# Reading the Interface of a Minibinder on an Rrf2 Family Regulator

The surface this binder covers is mixed: a greasy stretch of leucine, valine, proline and alanine, edged by charged residues of both signs. It belongs to an Rrf2 family transcriptional regulator from Methylocystis, one of a family of bacterial DNA-binding proteins. The binder is a 66-residue helical minibinder. All structures and binding outcomes here are computed, not measured.

Target sequence: MRLTTHADLCFRTLIFLGVAKSDGATIPQIAAAFGASEHHLRKVVQEMGRLNLVRATRGRSGGLRLAVSPAEVTIGGLLRLFEPEFAAAHCLGAGQNGCVIFGACGLQNVFDESLRALFVVLDRYTLADVLDSSRGVAAKLGLSAAPPPV

Starting binder sequence: SKIKKLMKEFVKEIKKRPWKLEAIVKKFAPKFKKFSLEEIKKEIKKVKDKRLKKLLAYELINAVQQ

Computed backbone of the complex, before any changes:
């Protein structure tokens, strides 16, 4: 399965902020860590702010932080937000003529069943579960300092 | 009980915690079953957020039909 660049950056940003915890992070810091466009990341951050997933702190220790408990946010819930076209890709979400139906409905039903099964799995995992599995990520992103240069 | 009021309450809960969309849909779907699919689709079209509108059309309609 492949995410769009947008959704991938959304998930990576949340993972970055989850690892950073109360230290938070700036857009340049996150963009540098992933080799991503700051322009694109600003759009991602604006969207996640509108969704109450991140917050920006102004002033002396400004930066981005998670606005949610990672344990309360499922991976399926996040994917629905970041890939709404994916979650609603079948005819039902496309509106009237979008369905043309290929009315053959049989293919649509197969995809709909497959999509439901996918979300059954994704809804079992939280951002906290992913962060627990990603303990080495801080070192790879340079968040907890560079390893010794030996 | 009027569908407009129900939709306002539903959308308000989703906007507060969008990542809980699936759970909120499960909570509200039985309440929406009292109305026709056509009435529900009409109210979904009034939702301002284009992204949420598409997602609600999928999730709520499916849940009501279950």
């Amino acid at each position: 399965m492949r995410l769009t660049t947008h959704a991938d950056l959304c998930f990576r940003t949340l993972i970055f902020l989850g690892v950073a915890k109360s230290d938070g992070a700036t857009i340049p810091q996150i963009a540098a860590a992933f080799g991503a466009s700051e322009h694109h990341l600003r759009k991602v951050v604006q969207e996640m702010g509108r969704l109450n997933l991140v917050r920006a702190t102004r002033g002396r220790s400004g930066g981005l932080r998670l606005a949610v408990s990672p344990a309360e946010v499922t991976i399926g819930g996040l994917l629905r937000l970041f890939e709404p076209e994916f979650a609603a890709a079948h005819c039902l979400g496309a509106g009237q003529n979008g369905c043309v139906i290929f009315g053959a409905c049989g293919l649509q039903n197969v995809f709909d069943e497959s999509l439901r099964a996918l979300f059954v799995v994704l809804d079992r995992y939280t951002l906290a579960d992913v962060l627990d599995s990603s303990r080495g990520v801080a070192a790879k992103l340079g968040l907890s300092a560079a390893p010794p240069p030996v | 009980s009027k569908i407009k009021k129900l939709m306002k309450e539903f959308v308000k809960e989703i906007k507060k915690r969008p990542w809980k969309l699936e759970a909120i849909v499960k909570k509200f779907a039985p309440k929406f079953k009292k109305f026709s699919l056509e009435e529900i689709k009409k109210e979904i079209k009034k939702v301002k957020d284009k992204r949420l509108k598409k997602l609600l059309a999928y999730e709520l309609i499916n849940a009501v039909q279950q």

On the target, helix residues E47, L51, R80, L81, P84, E85 and A88 form much of the site, with N52, L53, V68 and V73 in nearby loops and D112, R116 and D123 further along the chain. On the binder, P18 and W19 sit in the loop after helix 1 and cover L51, L81, N52, L53, V68 and V73. E22, on helix 2, lies against R80 and close to D123. Helix 4 supplies R51, K54, L55, Y58 and E59, which include salt bridges from R51 to E47, K54 to E85 and E59 to R80. Each variant below is compared with the working design, the best one so far.

## R51Q

Is R51Q, at the start of binder helix 4, a gain-of-affinity substitution?

No, predicted affinity is about unchanged, and the working design keeps R51. There, R51 forms a salt bridge with target E47 and lies against P84. Glutamine is polar but uncharged, so it cannot replace the salt bridge. The variant's predicted placement is too uncertain to read new contacts, and the old ones don't explain why the loss costs so little.

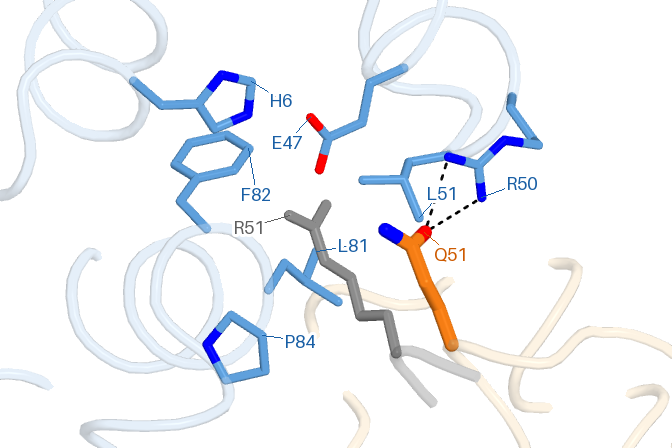
Close-up of R51Q with target residues E47, L51, L81 and P84, the old side chain in gray, the new one in orange and the target in blue. Throughout, dashed lines are the polar contacts of just the one model drawn; a bond that most other predictions lack is treated as absent in the text.

## D49N/R51Q

Does D49N/R51Q, which adds a loop mutation just before helix 4, impair binding of this binder to the target?

No; binding is predicted to be left about intact, and neither mutation is carried forward. D49 has no lasting contact with the target, so its change from acid to amide removes nothing visible from the interface. Q51 again gives up the charge that paired with E47. As before, the modelled pose is too unsure to show what either new residue touches.

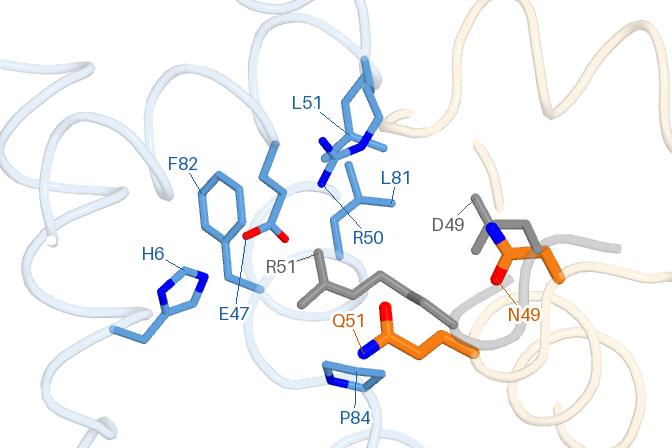
Close-up of D49N/R51Q with target residues E47, R50, L51, L81 and P84.

## E22L

Predict the outcome of E22L, on binder helix 2, on complex formation with the target.

Complex formation is predicted to be strongly favoured, and L22 enters the working design. E22 rests on target R80 but also brings a negative charge near D123, another acid. L22 keeps the contact with R80 without that charge, so relief of repulsion is a likely reason for the gain. Elsewhere, R51 now also touches L51, and N62 reaches R116.

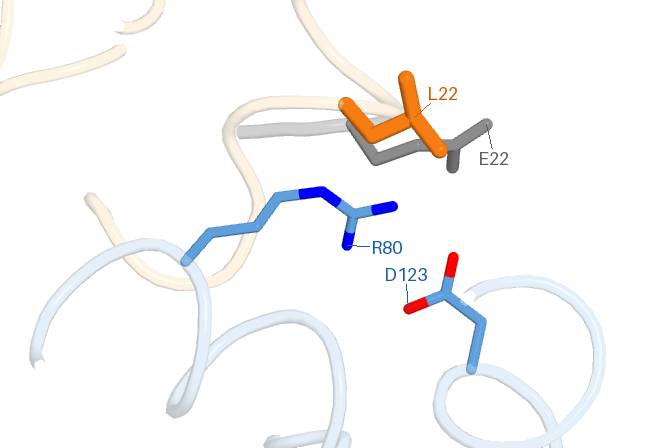
Close-up of E22L with target residues R80 and D123.

## K54L

Does the K54L variant, changed in the middle of helix 4, represent an improvement in binding to the target?

No, a predicted regression, so K54 stays. The lysine lies over P84, E85 and A88 and forms a salt bridge with E85. L54 covers the same three residues and adds L92, but has no charge to offer E85. The lost salt bridge probably outweighs the extra greasy contact. The backbone hydrogen bond from K15 to N52 and the N62 contact with R116 also disappear.

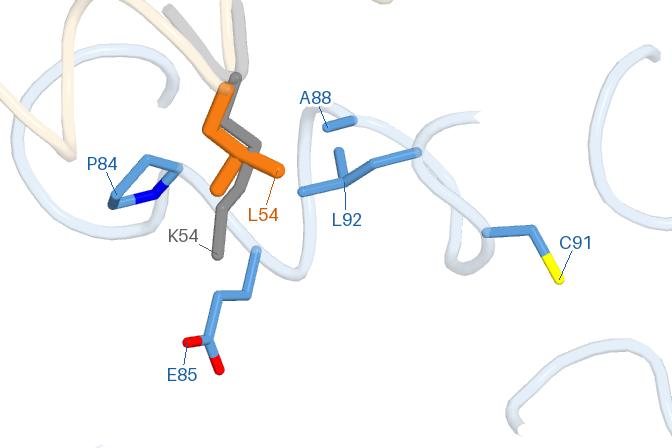
Close-up of K54L with target residues P84, E85, A88 and L92.

## K16E/R51K/Y58A

May I ask you to tell me whether the K16E/R51K/Y58A variant binds the target less or more avidly than the working design?

Far less avidly, by prediction, and all three mutations are dropped. E16 keeps the hydrogen bond to N52, which comes from the binder's backbone. K51 keeps the salt bridge with E47 but loses R51's contacts with L51, L81 and P84 and its hydrogen bond to the backbone of L81. A58 still meets A88 but no longer A89, D112 or L115. The smaller side chain at 58 probably contributes, though the three effects cannot be separated.

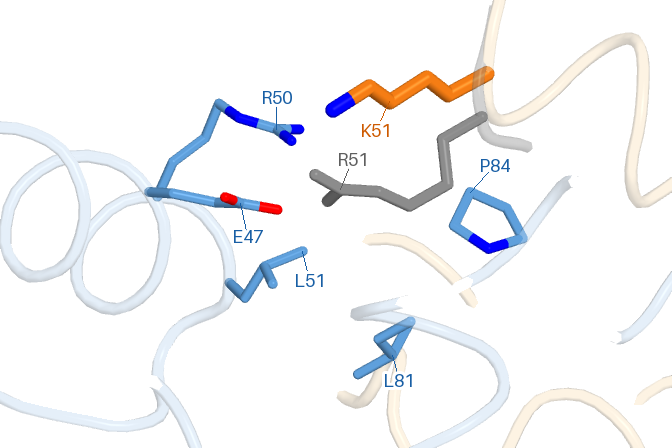
Close-up of R51K with target residues E47, R50, L51, L81 and P84.

## K45M/E59N

For binding to the target, is the K45M/E59N variant, with one mutation on helix 3 and one on helix 4, an upgrade or a downgrade?

A large downgrade, by prediction; K45 and E59 both stay. K45 has no steady contact with the target, while E59 forms a salt bridge with R80. Asparagine carries no charge, so losing that pairing is a plausible cause. The blame is still shared with K45M, and the variant has no dependable predicted pose.

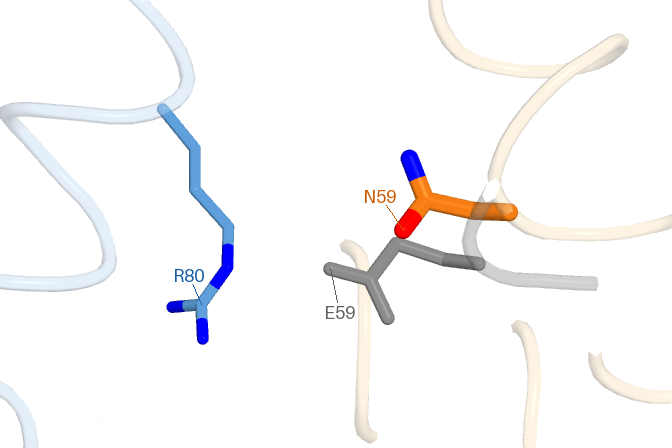
Close-up of E59N with target residue R80.

## K41L

Is K41L, on binder helix 3, a gain-of-affinity substitution?

No, it reduces predicted affinity, and K41 is retained. Neither the lysine nor the leucine holds a steady contact with the target. The mutation swaps a charged side chain for a greasy one, but the contacts do not show why that should matter here.

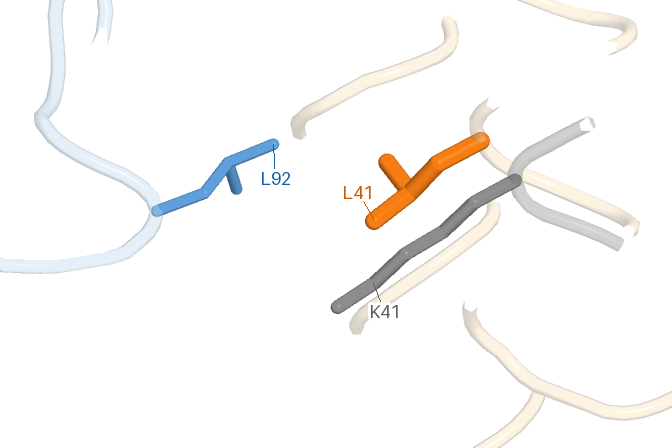
Close-up of K41L with target residue L92.

## I44W

Does I44W, also on helix 3, impair binding of this binder to the target?

Yes, binding is predicted to be badly impaired, and I44 remains. Neither side chain settles against the target, yet contacts on helix 4 are lost: R51 lets go of L81, both its side chain and its backbone, and E59 loses its salt bridge with R80. Tryptophan is much bulkier than isoleucine, so it may disturb the binder's own arrangement, though the contacts cannot confirm this.

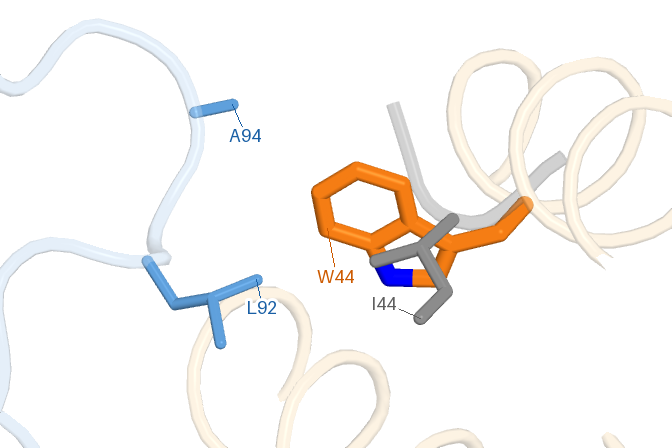
Close-up of I44W with target residues L92 and A94.

## F28Y/N62R

Predict the outcome of F28Y/N62R, on helices 2 and 4, on complex formation with the target.

Complex formation is predicted to be favoured, and both mutations join the working design. Position 28 has no steady target contact before or after. N62 touches R116 and hydrogen-bonds to it; R62 still touches R116 but places a second positive charge nearby. That would normally be unfavourable, so the contacts do not explain the gain, and neither mutation can claim it alone.

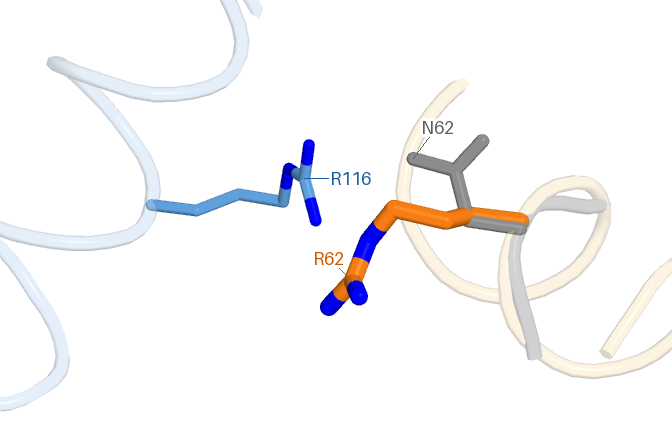
Close-up of N62R with target residue R116.

## P18W/W19V/R62Q

Does the P18W/W19V/R62Q variant, changed at two loop positions and near the end of helix 4, represent an improvement in binding to the target?

No, a large predicted regression, and P18, W19 and R62 all stay. P18 covers L51 and L81, while W19 covers N52, L53, V68 and V73. Valine is far smaller than tryptophan and likely covers less of that patch. With no trustworthy pose for the variant, and three mutations at once, the damage cannot be divided among them.

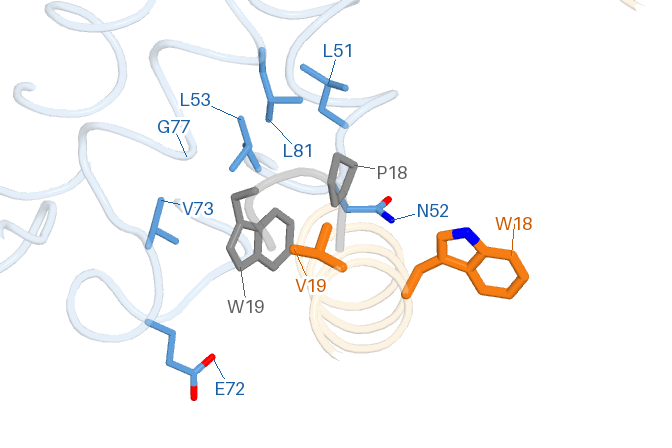
Close-up of P18W/W19V, laid onto the earlier design's pose, with target residues L51, N52, L53, V73 and L81.

## E59D

May I ask you to tell me whether the E59D variant binds the target less or more avidly than the working design?

Far less avidly, by prediction, so E59 stays. Here the mutation stands alone. Aspartate has the same negative charge as glutamate but a shorter side chain, which suggests that charge without enough reach does not satisfy R80. The variant's own contacts cannot be read reliably.

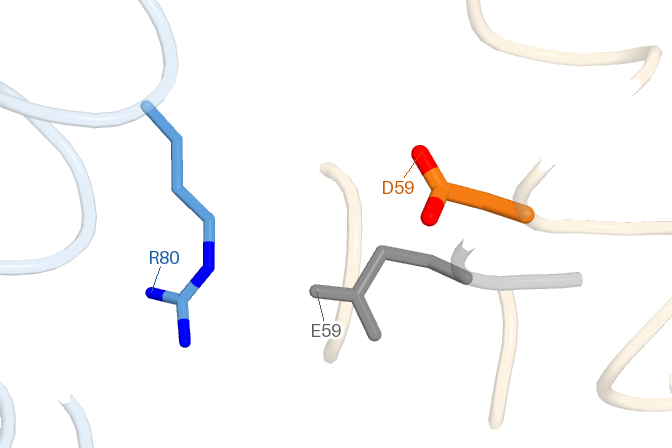
Close-up of E59D with target residue R80.

## F10L/I24F/A57G

For binding to the target, is the F10L/I24F/A57G variant, spread over helices 1, 2 and 4, an upgrade or a downgrade?

An upgrade, by prediction, and all three mutations are carried forward. Positions 10 and 24 have no steady target contact in either version. G57 only grazes L92, where A57 had no lasting contact, and the neighbouring Y58 now reaches C91. These small changes hardly account for the gain, which belongs to the three mutations together.

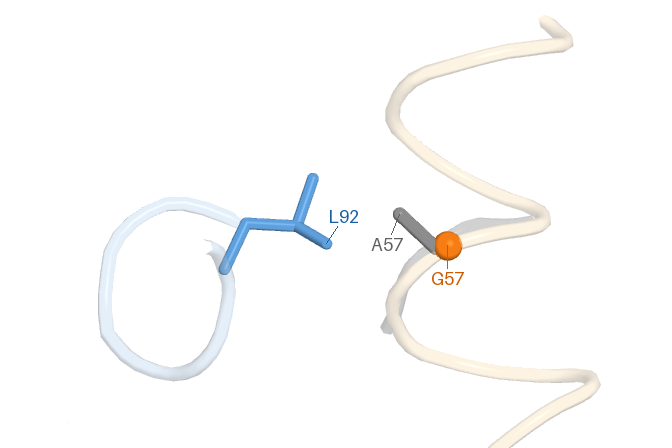
Close-up of A57G with target residue L92.

## R51H/Y58F

Is R51H/Y58F, a pair on helix 4, a gain-of-affinity substitution?

No, it sharply reduces predicted affinity, and R51 and Y58 stay. H51 keeps only P84, losing the salt bridge with E47, the contacts with L51 and L81 and the hydrogen bond to the L81 backbone. F58 remains aromatic and touches A88 and H90, but without a hydroxyl it cannot keep Y58's hydrogen bond to D112. Both losses may matter, and the pair does not reveal which weighs more.

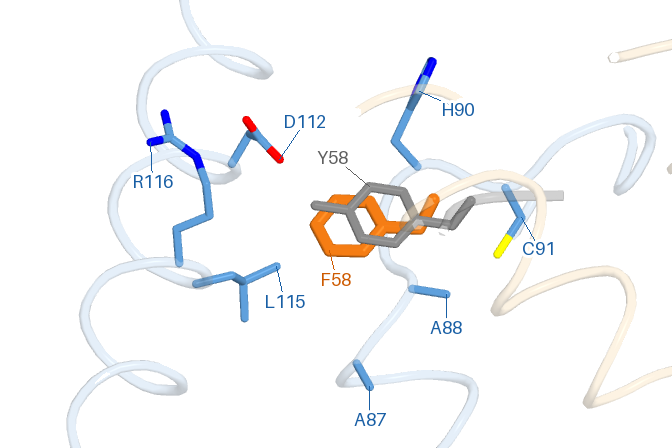
Close-up of Y58F with target residues A88, H90, C91 and D112.

## L55M/G57Q/E59V

Does L55M/G57Q/E59V, all on helix 4, impair binding of this binder to the target?

Yes, binding is predicted to be severely impaired, and none of the three is kept. M55 still covers R80 and P84, and Q57 loses only a faint touch on L92. V59 has no charge with which to pair with R80, the clearest local loss and a likely contributor. R51 also loses its contacts with L51 and L81, so the damage is not confined to the mutated positions.

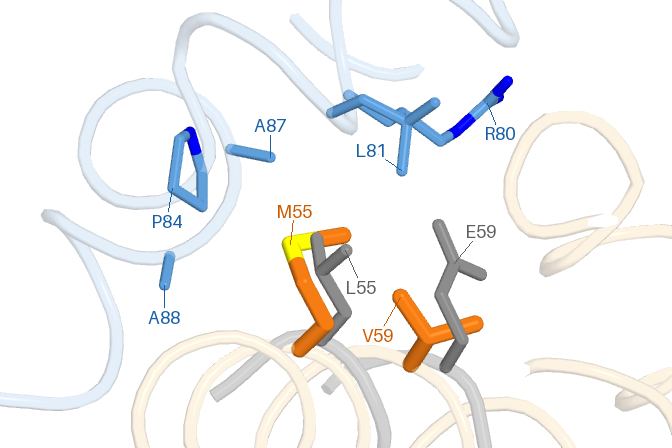
Close-up of L55M/E59V with target residues R80, L81 and P84.

## W19I

Predict the outcome of W19I, in the loop between helices 1 and 2, on complex formation with the target.

Complex formation is predicted to be disfavoured, and W19 stays. The tryptophan spans N52, L53, V68, E72 and V73. I19 keeps V73 but otherwise shifts to G77, L78 and L81. K20 gains a hydrogen bond to the backbone of E72, while K15 loses its own to N52 and Y58 loses C91. Isoleucine is greasy but smaller and not aromatic, so it probably fills this patch less well.

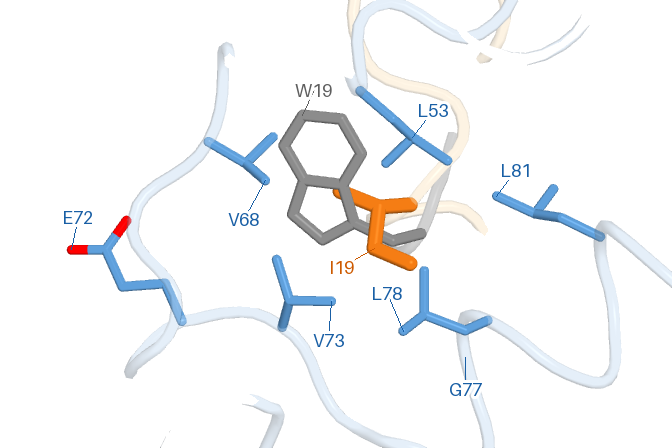
Close-up of W19I with target residues L53, V68, E72, V73, G77, L78 and L81.

## L55M/E59M

Does the L55M/E59M variant, with two methionines on helix 4, represent an improvement in binding to the target?

No, a large predicted regression, and L55 and E59 are retained. M55 loses R80 and only brushes P84. M59 is long but uncharged, and it makes no steady contact where E59 had a salt bridge with R80. The missing charge is a likely part of the problem, though M55 may add to it. Contacts from R51 to L51 and L81, and from K54 to P84, vanish too.

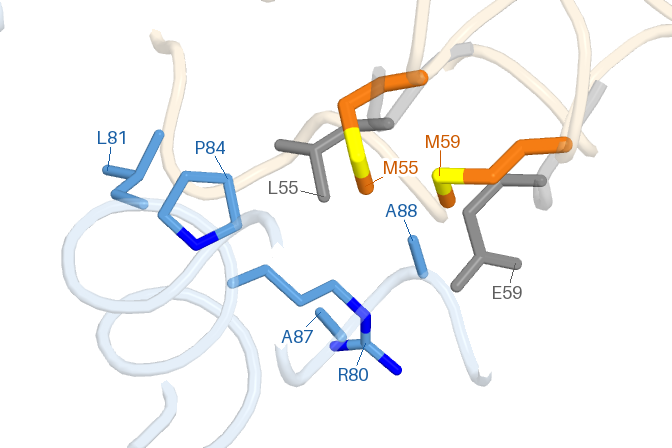
Close-up of L55M/E59M with target residues R80, L81 and P84.

## K15N/K54Y/R62Q

May I ask you to tell me whether the K15N/K54Y/R62Q variant binds the target less or more avidly than the working design?

Far less avidly, by prediction, and all three mutations are rejected. N15 keeps its backbone hydrogen bond to N52, and Q62 swaps a like-charge contact for a hydrogen bond to R116. Y54, however, touches only E85, losing P84, A88 and the salt bridge. A neutral side chain at 54 is a plausible weakness, but the mutations are not separated.

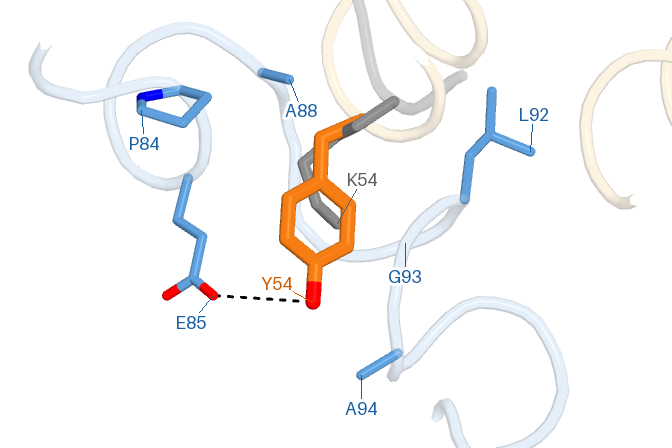
Close-up of K54Y with target residues P84, E85, A88 and L92.

## The final design

The working design that remains is the overall best, predicted to bind far better than the start. It carries F10L, E22L, I24F, F28Y, A57G and N62R.

Final binder sequence: SKIKKLMKELVKEIKKRPWKLLAFVKKYAPKFKKFSLEEIKKEIKKVKDKRLKKLLGYELIRAVQQ

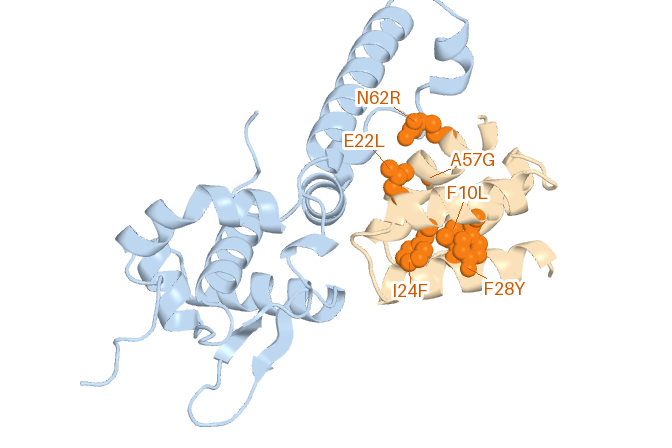
The whole final complex, with the target in pale blue, the binder in pale orange and the side chains that differ from the start as orange spheres.

## What this target wants from a binder

The predictions favor a binder whose helix 4 matches the target's charges. Position 59 is the clearest case: R80 calls for a side chain that is both negative and long enough, as glutamate is. Aspartate alone fares far worse, and so do the variants containing asparagine, valine or methionine there. At 54, a lysine that can pair with E85 is favored; leucine alone is worse, and tyrosine fails in company.

Position 22 favors a greasy leucine over an acid near D123. In the loop, W19 suits the patch around N52, L53, V68 and V73; isoleucine alone is worse, and valine fails as part of a triple mutation. P18 is best left in place, though its own share is untested.

Other positions call for more caution. R51 makes many contacts, and lysine and histidine appear only in failing combinations, yet glutamine is nearly neutral in the starting design. Y58 offers both an aromatic ring and a hydrogen bond to D112, but its replacements are never tested alone. L55 is changed only alongside E59, so its preference remains open. Arginine at 62 arrives in a favorable pair despite sitting near R116, which is no general case for placing like charges together.

Finally, a residue that does not touch the target is not automatically free to change. K41L and I44W both weaken predicted binding on their own, while the gains that include positions 10, 24 and 28 come in combinations. The predictions favor keeping K41 and I44, and avoiding uncharged or shortened side chains opposite R80.